Biochemist: The target is a lipocalin-like protein from Bacteroidota, with this sequence: MNRIYLISLIILLNISCNGFGPVDMSIETENFKISQDELLGKWKMDSFSYKYLSSFKNDSIIIEFKNDSTFILNTSSKLFDNKIDNTTVKGTWKIESFKREKSIILNFKDNISKELQIYKNDKDFQLWHFLSDPDSGERIRFLR

The starting binder, a nanobody numbered sequentially along its chain, is: EVQLVESGGGLVQAGGSLRLSCVASGIILDDDILAWYRQPPGNERDWVATIFEDVKNYADSVKGRFTVSRDNAKNTLYLQMNSLEPEDTATYYCWDHDNEIWGQGTLVTVSS

Predicted structure:
């Protein structure tokens, strides 16, 4: 599925996917190389993501990946269930590959594990989490 | 009042093994994100390993040779170091991310 984000959205939202345009047709879903160093630093959740969240926060939602395999997120793991809160949490992260796709696995307290899928657009990366079936297009996105 | 105390360092020949310990007092380590760092002579501290619940992560330079673990009953973090190389020579520190406290360090010297 090339352009998983755009293609999935177009299939699900035929007319609305035309509004997203073909510019995202270059997003790669697999067969790219990435190192942990390329993911380090702060990533900001974009405004698109708020479409599918049940709450809002004035401050940007930011995840920061550190070179000691830890992360800081200024909301709880409930974000991955469409809810923002006023907490800040820490956990560990790693890159995993499955069937040539690459993901960040986030480990939160109490053995809670969440996934951010890694997508590449030319030399840029985007980190997505689908909130329901990928065909619905409902997702959060972290960009830098 | 809160302390982390490392021990188990020493002089070892290349190819040898050492086990480092980090004992906590004044806090309980059970759920904390814990890490080992090392500072080679004249250099900055480098990350070695992190443990969080059952999840363990390692720097590329030590993967397959070092194992981080903990014993919650003894409130102790461990680093098992195998197949030691001269480049592993450093002062080793434990770090508690939740409480943001460092240990005092234990020196490991690996001779060729």
């Amino acid at each position: 599925m090339n352009r998983i984000y755009l293609i999935s959205l177009i299939i699900l939202l035929n007319i609305s996917c035309n509004g997203f345009g073909p510019v995202d047709m270059s997003i790669e879903t697999e067969n790219f190389k990435i190192s942990q160093d390329e993911l380090l630093g702060k990533w900001k959740m974009d405004s698109f993501s708020y479409k599918y969240l049940s709450s809002f926060k004035n401050d940007s939602i930011i995840i920061e990946f550190k070179n000691d395999s830890t992360f800081i997120l200024n909301t709880s793991s409930k974000l991955f269930d469409n809810k923002i809160d006023n907490t800040t949490v820490k956990g560990t992260w790693k890159i995993e590959s499955f069937k040539r796709e690459k993901s960040i696995i986030l480990n939160f307290k109490d053995n809670i594990s969440k996934e951010l899928q890694i997508y590449k657009n030319d030399k840029d990366f985007q980190l997505w989490h689908f909130l329901s079936d990928p065909d619905s297009g409902e997702r959060i996105r972290f960009l830098r | 009042e809160v302390q982390l105390v490392e021990s188990g360092g020493g002089l070892v020949q290349a190819g040898g093994s050492l086990r480092l310990s980090c004992v906590a007092s004044g806090i309980i380590l059970d759920d904390d994100i814990l890490a080992w760092y090392r500072q080679p002579p004249g250099n900055e501290r480098d990350w070695v390993a992190t443990i969080f619940e059952d999840v363990k992560n390692y720097a590329d330079s030590v993967k397959g040779r070092f194992t981080v673990s903990r014993d919650n009953a003894k409130n102790t973090l461990y680093l098992q170091m195998n197949s030691l190389e001269p480049e592993d020579t450093a002062t080793y520190y434990c770090w508690d991310h939740d409480n943001e406290i460092w240990g005092q360090g234990t020196l490991v010297t690996v001779s060729s």

Structural biologist: All the structures and outcomes here are computed predictions, untested by experiment.

Biochemist: What does Asn57→Gln do in the binder's CDR2 loop?

Structural biologist: The prediction is essentially unchanged, so the starting design remains the reference, our best so far. Gln keeps the contact with target Ser69 and adds hydrogen bonds to Ser69 and the Trp93 backbone, while binder Glu53 loses some contact with target Asp110. Extra hydrogen bonds need not improve a design.

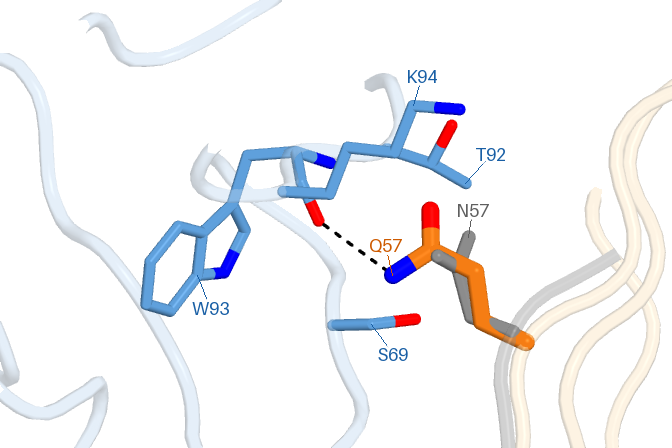
Asn57→Gln is shown with the old side chain gray, the new one orange, and target Ser69, Thr92, Trp93 and Lys94 blue. Each close-up shows one of several predicted models, with close polar atoms joined by dashes; the description keeps to bonds found in a majority of the models.

Biochemist: What about Phe52→Tyr with Glu53→Ile, also in CDR2?

Structural biologist: The pair is a predicted loss. Tyr52 gains hydrogen bonds to the target backbone at Phe108 and Lys109, but Ile53 gives up those to the Asp110 and Asn111 backbone and only grazes Asn111. Among other shifts, binder His97 loses its hydrogen bonds to target Asp68 and Lys90. Neither substitution can be blamed alone.

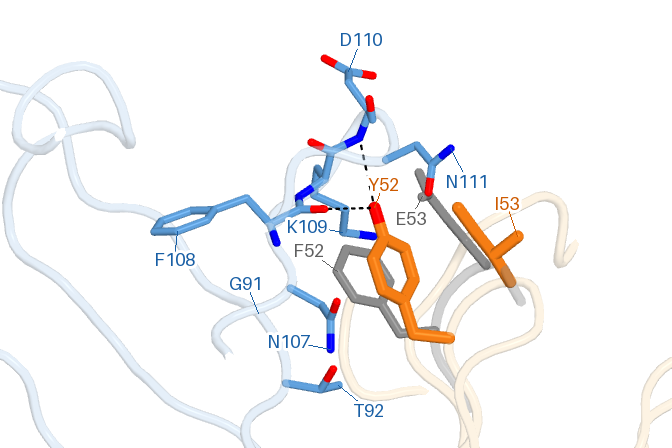
Phe52→Tyr and Glu53→Ile appear with target Gly91, Thr92 and Asn107 through Asn111.

Biochemist: How does Ile33→Glu fare in CDR1?

Structural biologist: The calculation strongly disfavors it. Ile33 rests against Lys90 and Gly91 in a target strand, whereas the Glu variant has no reliable placement on the target. A nearby lysine is evidently no guarantee that an acid will fit.

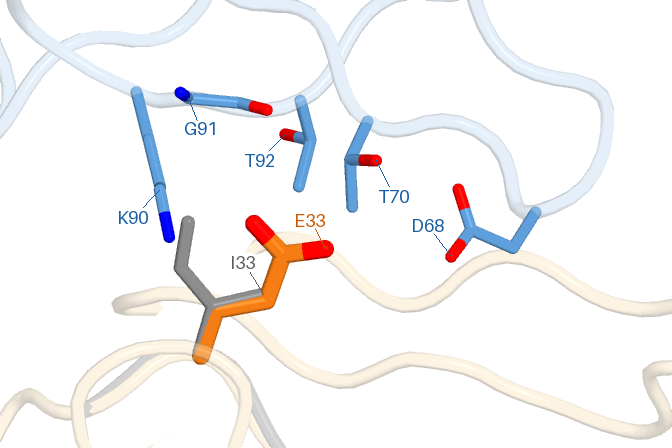
Ile33→Glu is overlaid on the earlier design's pose, beside target Asp68, Thr70, Lys90 and Gly91.

Biochemist: And Ile33→Val, which stays hydrophobic?

Structural biologist: That brings a large predicted loss, with no dependable model of the complex. Valine is one carbon smaller and may cover target Lys90 and Gly91 less fully.

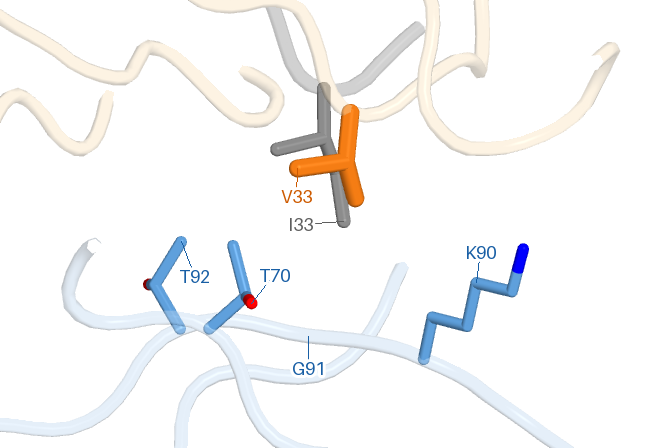
Ile33→Val is drawn with target Thr70, Lys90, Gly91 and Thr92.

Biochemist: What happens with Ile33→Asp?

Structural biologist: It is heavily disfavored, and the binder's position becomes uncertain. Burying a short, charged side chain where isoleucine meets the target strand would plausibly be costly.

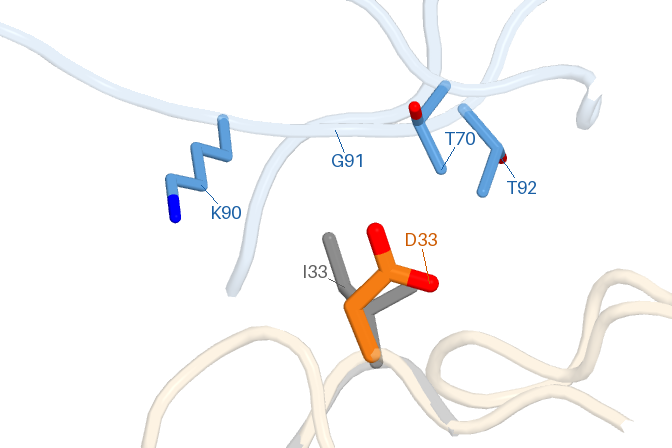
Target Thr70, Lys90, Gly91 and Thr92 accompany Ile33→Asp.

Biochemist: Elsewhere in CDR1, what does Asp31→Glu do?

Structural biologist: It comes out about even, so the reference stands. Asp31 touches target Lys109, and the longer Glu forms a salt bridge with it. Competition from water and the cost of ordering flexible side chains may offset that attraction.

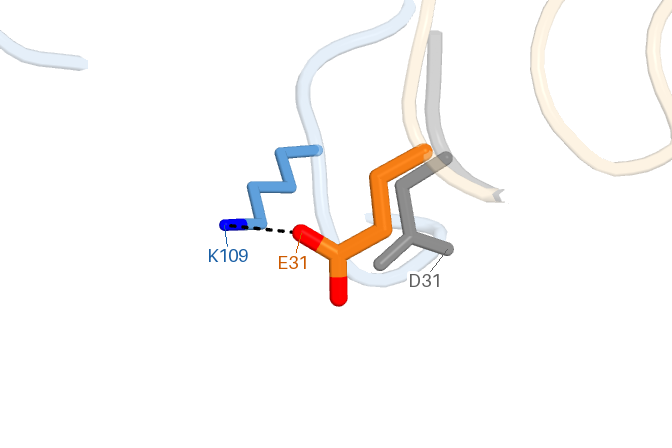
Asp31→Glu is shown beside target Lys109.

Biochemist: How about Ile33→Leu?

Structural biologist: The predicted loss is large, and no trustworthy pose emerges. Leucine has isoleucine's volume but branches differently, which suggests that the fit against target Lys90 and Gly91 depends on shape as well as hydrophobicity.

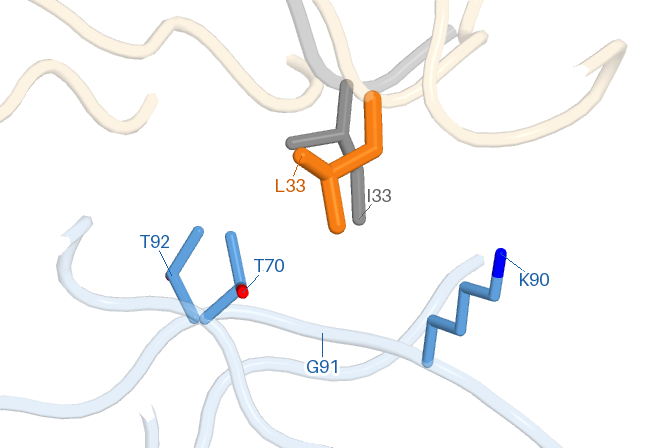
Ile33→Leu appears with target Thr70, Lys90, Gly91 and Thr92.

Biochemist: Back in CDR2, what comes of Phe52→Ile?

Structural biologist: A predicted gain, and this becomes the reference. Ile keeps the contacts with target Thr92, Phe108 and Lys109 and trades Gly91 for Asn107, so a smaller aliphatic group may sit better across these strands. Binder Asn57 gains a hydrogen bond to target Ser69, and binder Asp98 a salt bridge to Lys109, though binder Glu53 loses contacts at Asp110 and Asn111.

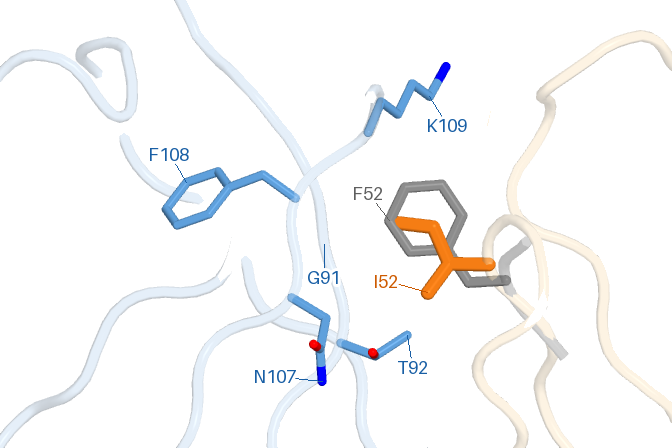
Phe52→Ile is drawn among target Gly91, Thr92, Asn107, Phe108 and Lys109.

Biochemist: On that background, what about Asn57→His together with His97→Phe in CDR3?

Structural biologist: The calculation favors the pair, and both carry forward. His57 gives up Asn's hydrogen bonds to target Ser69 and Lys94, but lies against both and against Thr92, to which it hydrogen-bonds. Phe97 replaces a hydrogen bond to target Asp68 with packing, while keeping the Thr70 contact and its backbone hydrogen bond to Lys90. This round cannot divide the credit.

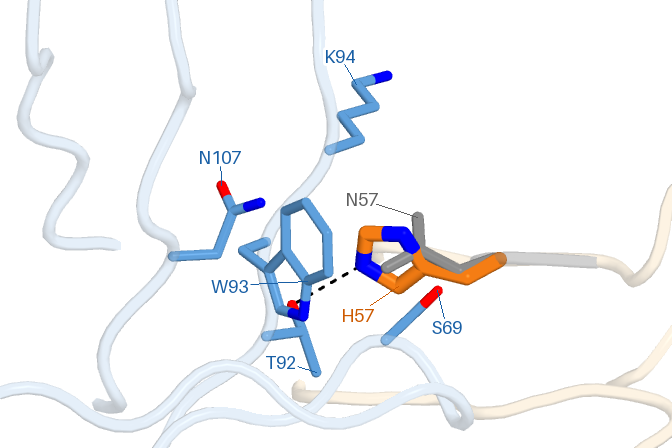
Asn57→His is shown with target Ser69, Thr92, Trp93, Lys94 and Asn107.

Biochemist: What follows from Phe97→Gln?

Structural biologist: A large predicted loss. Gln touches target Thr70 and Lys90, but the Asp68 contact and the backbone hydrogen bond to Lys90 are gone. That bond may help anchor CDR3.

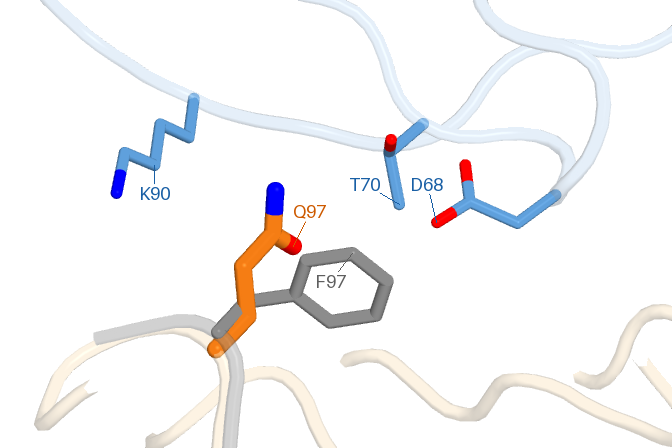
Phe97→Gln appears beside target Asp68, Thr70 and Lys90.

Biochemist: And His57→Tyr in CDR2?

Structural biologist: It is strongly disfavored, leaving no credible pose to inspect. The larger ring may not fit among target Ser69, Thr92 and Lys94, or may fail to reproduce histidine's hydrogen bond.

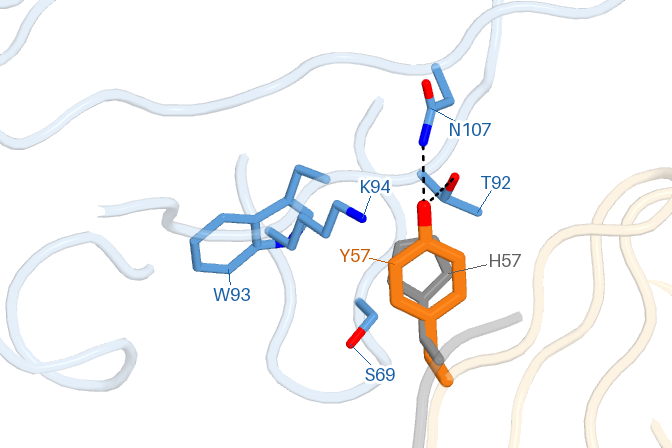
His57→Tyr is drawn with target Ser69, Thr92, Trp93, Lys94 and Asn107.

Biochemist: How does Ile52→Trp compare with the reference?

Structural biologist: It gives a large predicted loss and no settled arrangement of the complex. Tryptophan is probably too bulky for the spot isoleucine occupies by target Thr92 and Asn107 through Lys109.

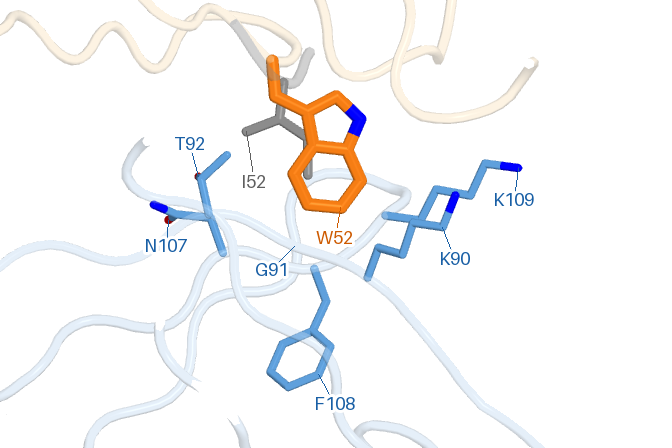
Ile52→Trp is shown with target Lys90 through Thr92 and Asn107 through Lys109.

Biochemist: What does Phe97→Asp do in CDR3?

Structural biologist: The calculation shows no real preference, so Phe stays. Asp forms a salt bridge with target Lys90 but sits near the negative Asp68, and these effects may cancel. Unlike Gln, it preserves the backbone hydrogen bond to Lys90.

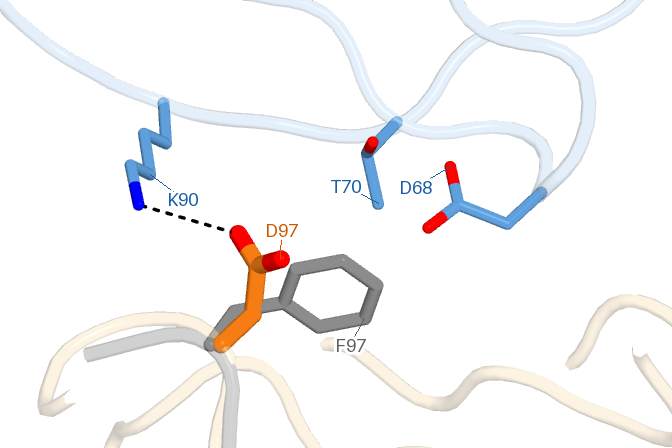
Target Asp68, Thr70 and Lys90 are drawn around Phe97→Asp.

Biochemist: What about Ile52→Leu?

Structural biologist: Leucine is favored and joins the reference. It meets the same target residues, Thr92, Asn107, Phe108 and Lys109, so its own contacts do not explain the gain. Its branching may help neighboring binder Glu53 settle, since that residue now leans on Lys109 and recovers its hydrogen bond to the Asn111 backbone.

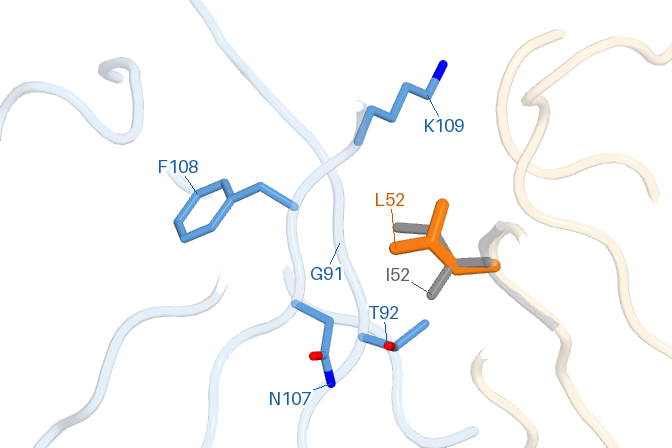
Ile52→Leu appears with target Gly91, Thr92, Asn107, Phe108 and Lys109.

Biochemist: And Asp31→Phe in CDR1, combined with Phe97→His in CDR3?

Structural biologist: Together they are roughly neutral in the prediction, and neither is kept. Position 31 exchanges the packing and salt bridge it now has with target Lys109 for a backbone hydrogen bond. His97 restores the hydrogen bond to target Asp68 and retains the contacts with Thr70 and Lys90. The substitutions could each be harmless or could offset one another.

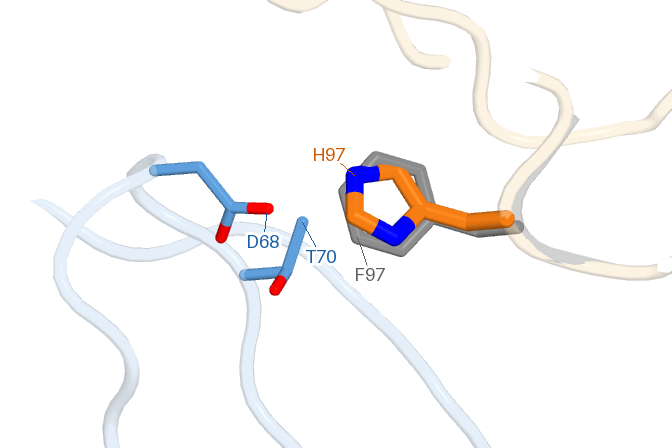
Phe97→His is shown beside target Asp68 and Thr70.

Biochemist: Which design is best overall?

Structural biologist: The one carrying Phe52→Leu, Asn57→His and His97→Phe, a large predicted gain over the start with a confidently modelled interface. Its sequence is: EVQLVESGGGLVQAGGSLRLSCVASGIILDDDILAWYRQPPGNERDWVATILEDVKHYADSVKGRFTVSRDNAKNTLYLQMNSLEPEDTATYYCWDFDNEIWGQGTLVTVSS

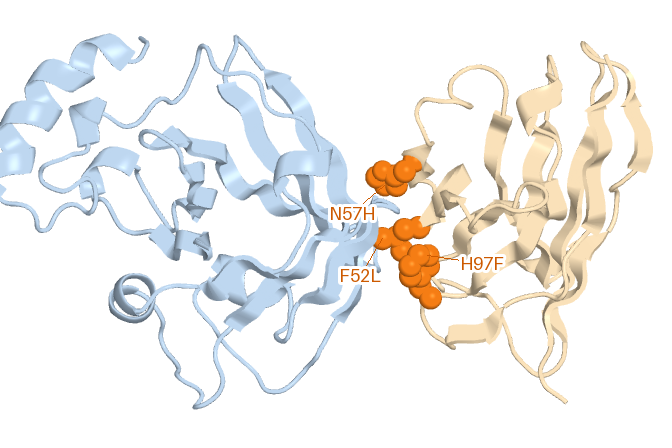
The whole final complex shows the target in pale blue, the binder in pale orange and the side chains that differ from the start as orange spheres.

Biochemist: What does this target want from a binder?

Structural biologist: The predictions favor closely fitted aliphatic side chains against its strands. Binder position 33 calls for isoleucine over target Lys90 and Gly91, with even Val and Leu strongly disfavored. At binder position 52, facing Thr92 and Asn107 through Lys109, Leu is preferred to Ile, and Ile to Phe.

Position 57 appears to suit a modestly sized polar side chain, with histidine favored when introduced alongside Phe97. Position 97 accommodates Phe, His or Asp, all of which keep the backbone hydrogen bond to target Lys90.

Around these, binder Asp31 and Asp98 pair with target Lys109, binder Glu100 pairs with Lys90, and binder Glu53 hydrogen-bonds to the backbone of Asp110 and Asn111. Binder Tyr37, Trp47 and Thr50 hold target Asp68, and binder Val55 touches Asn107, though no round tests those four.

The predictions argue against acids or altered branching at 33, tryptophan at 52, tyrosine at 57, glutamine at 97, and Tyr52 combined with Ile53. They appear to favor a close fit and a preserved backbone hydrogen bond over simply adding polar contacts.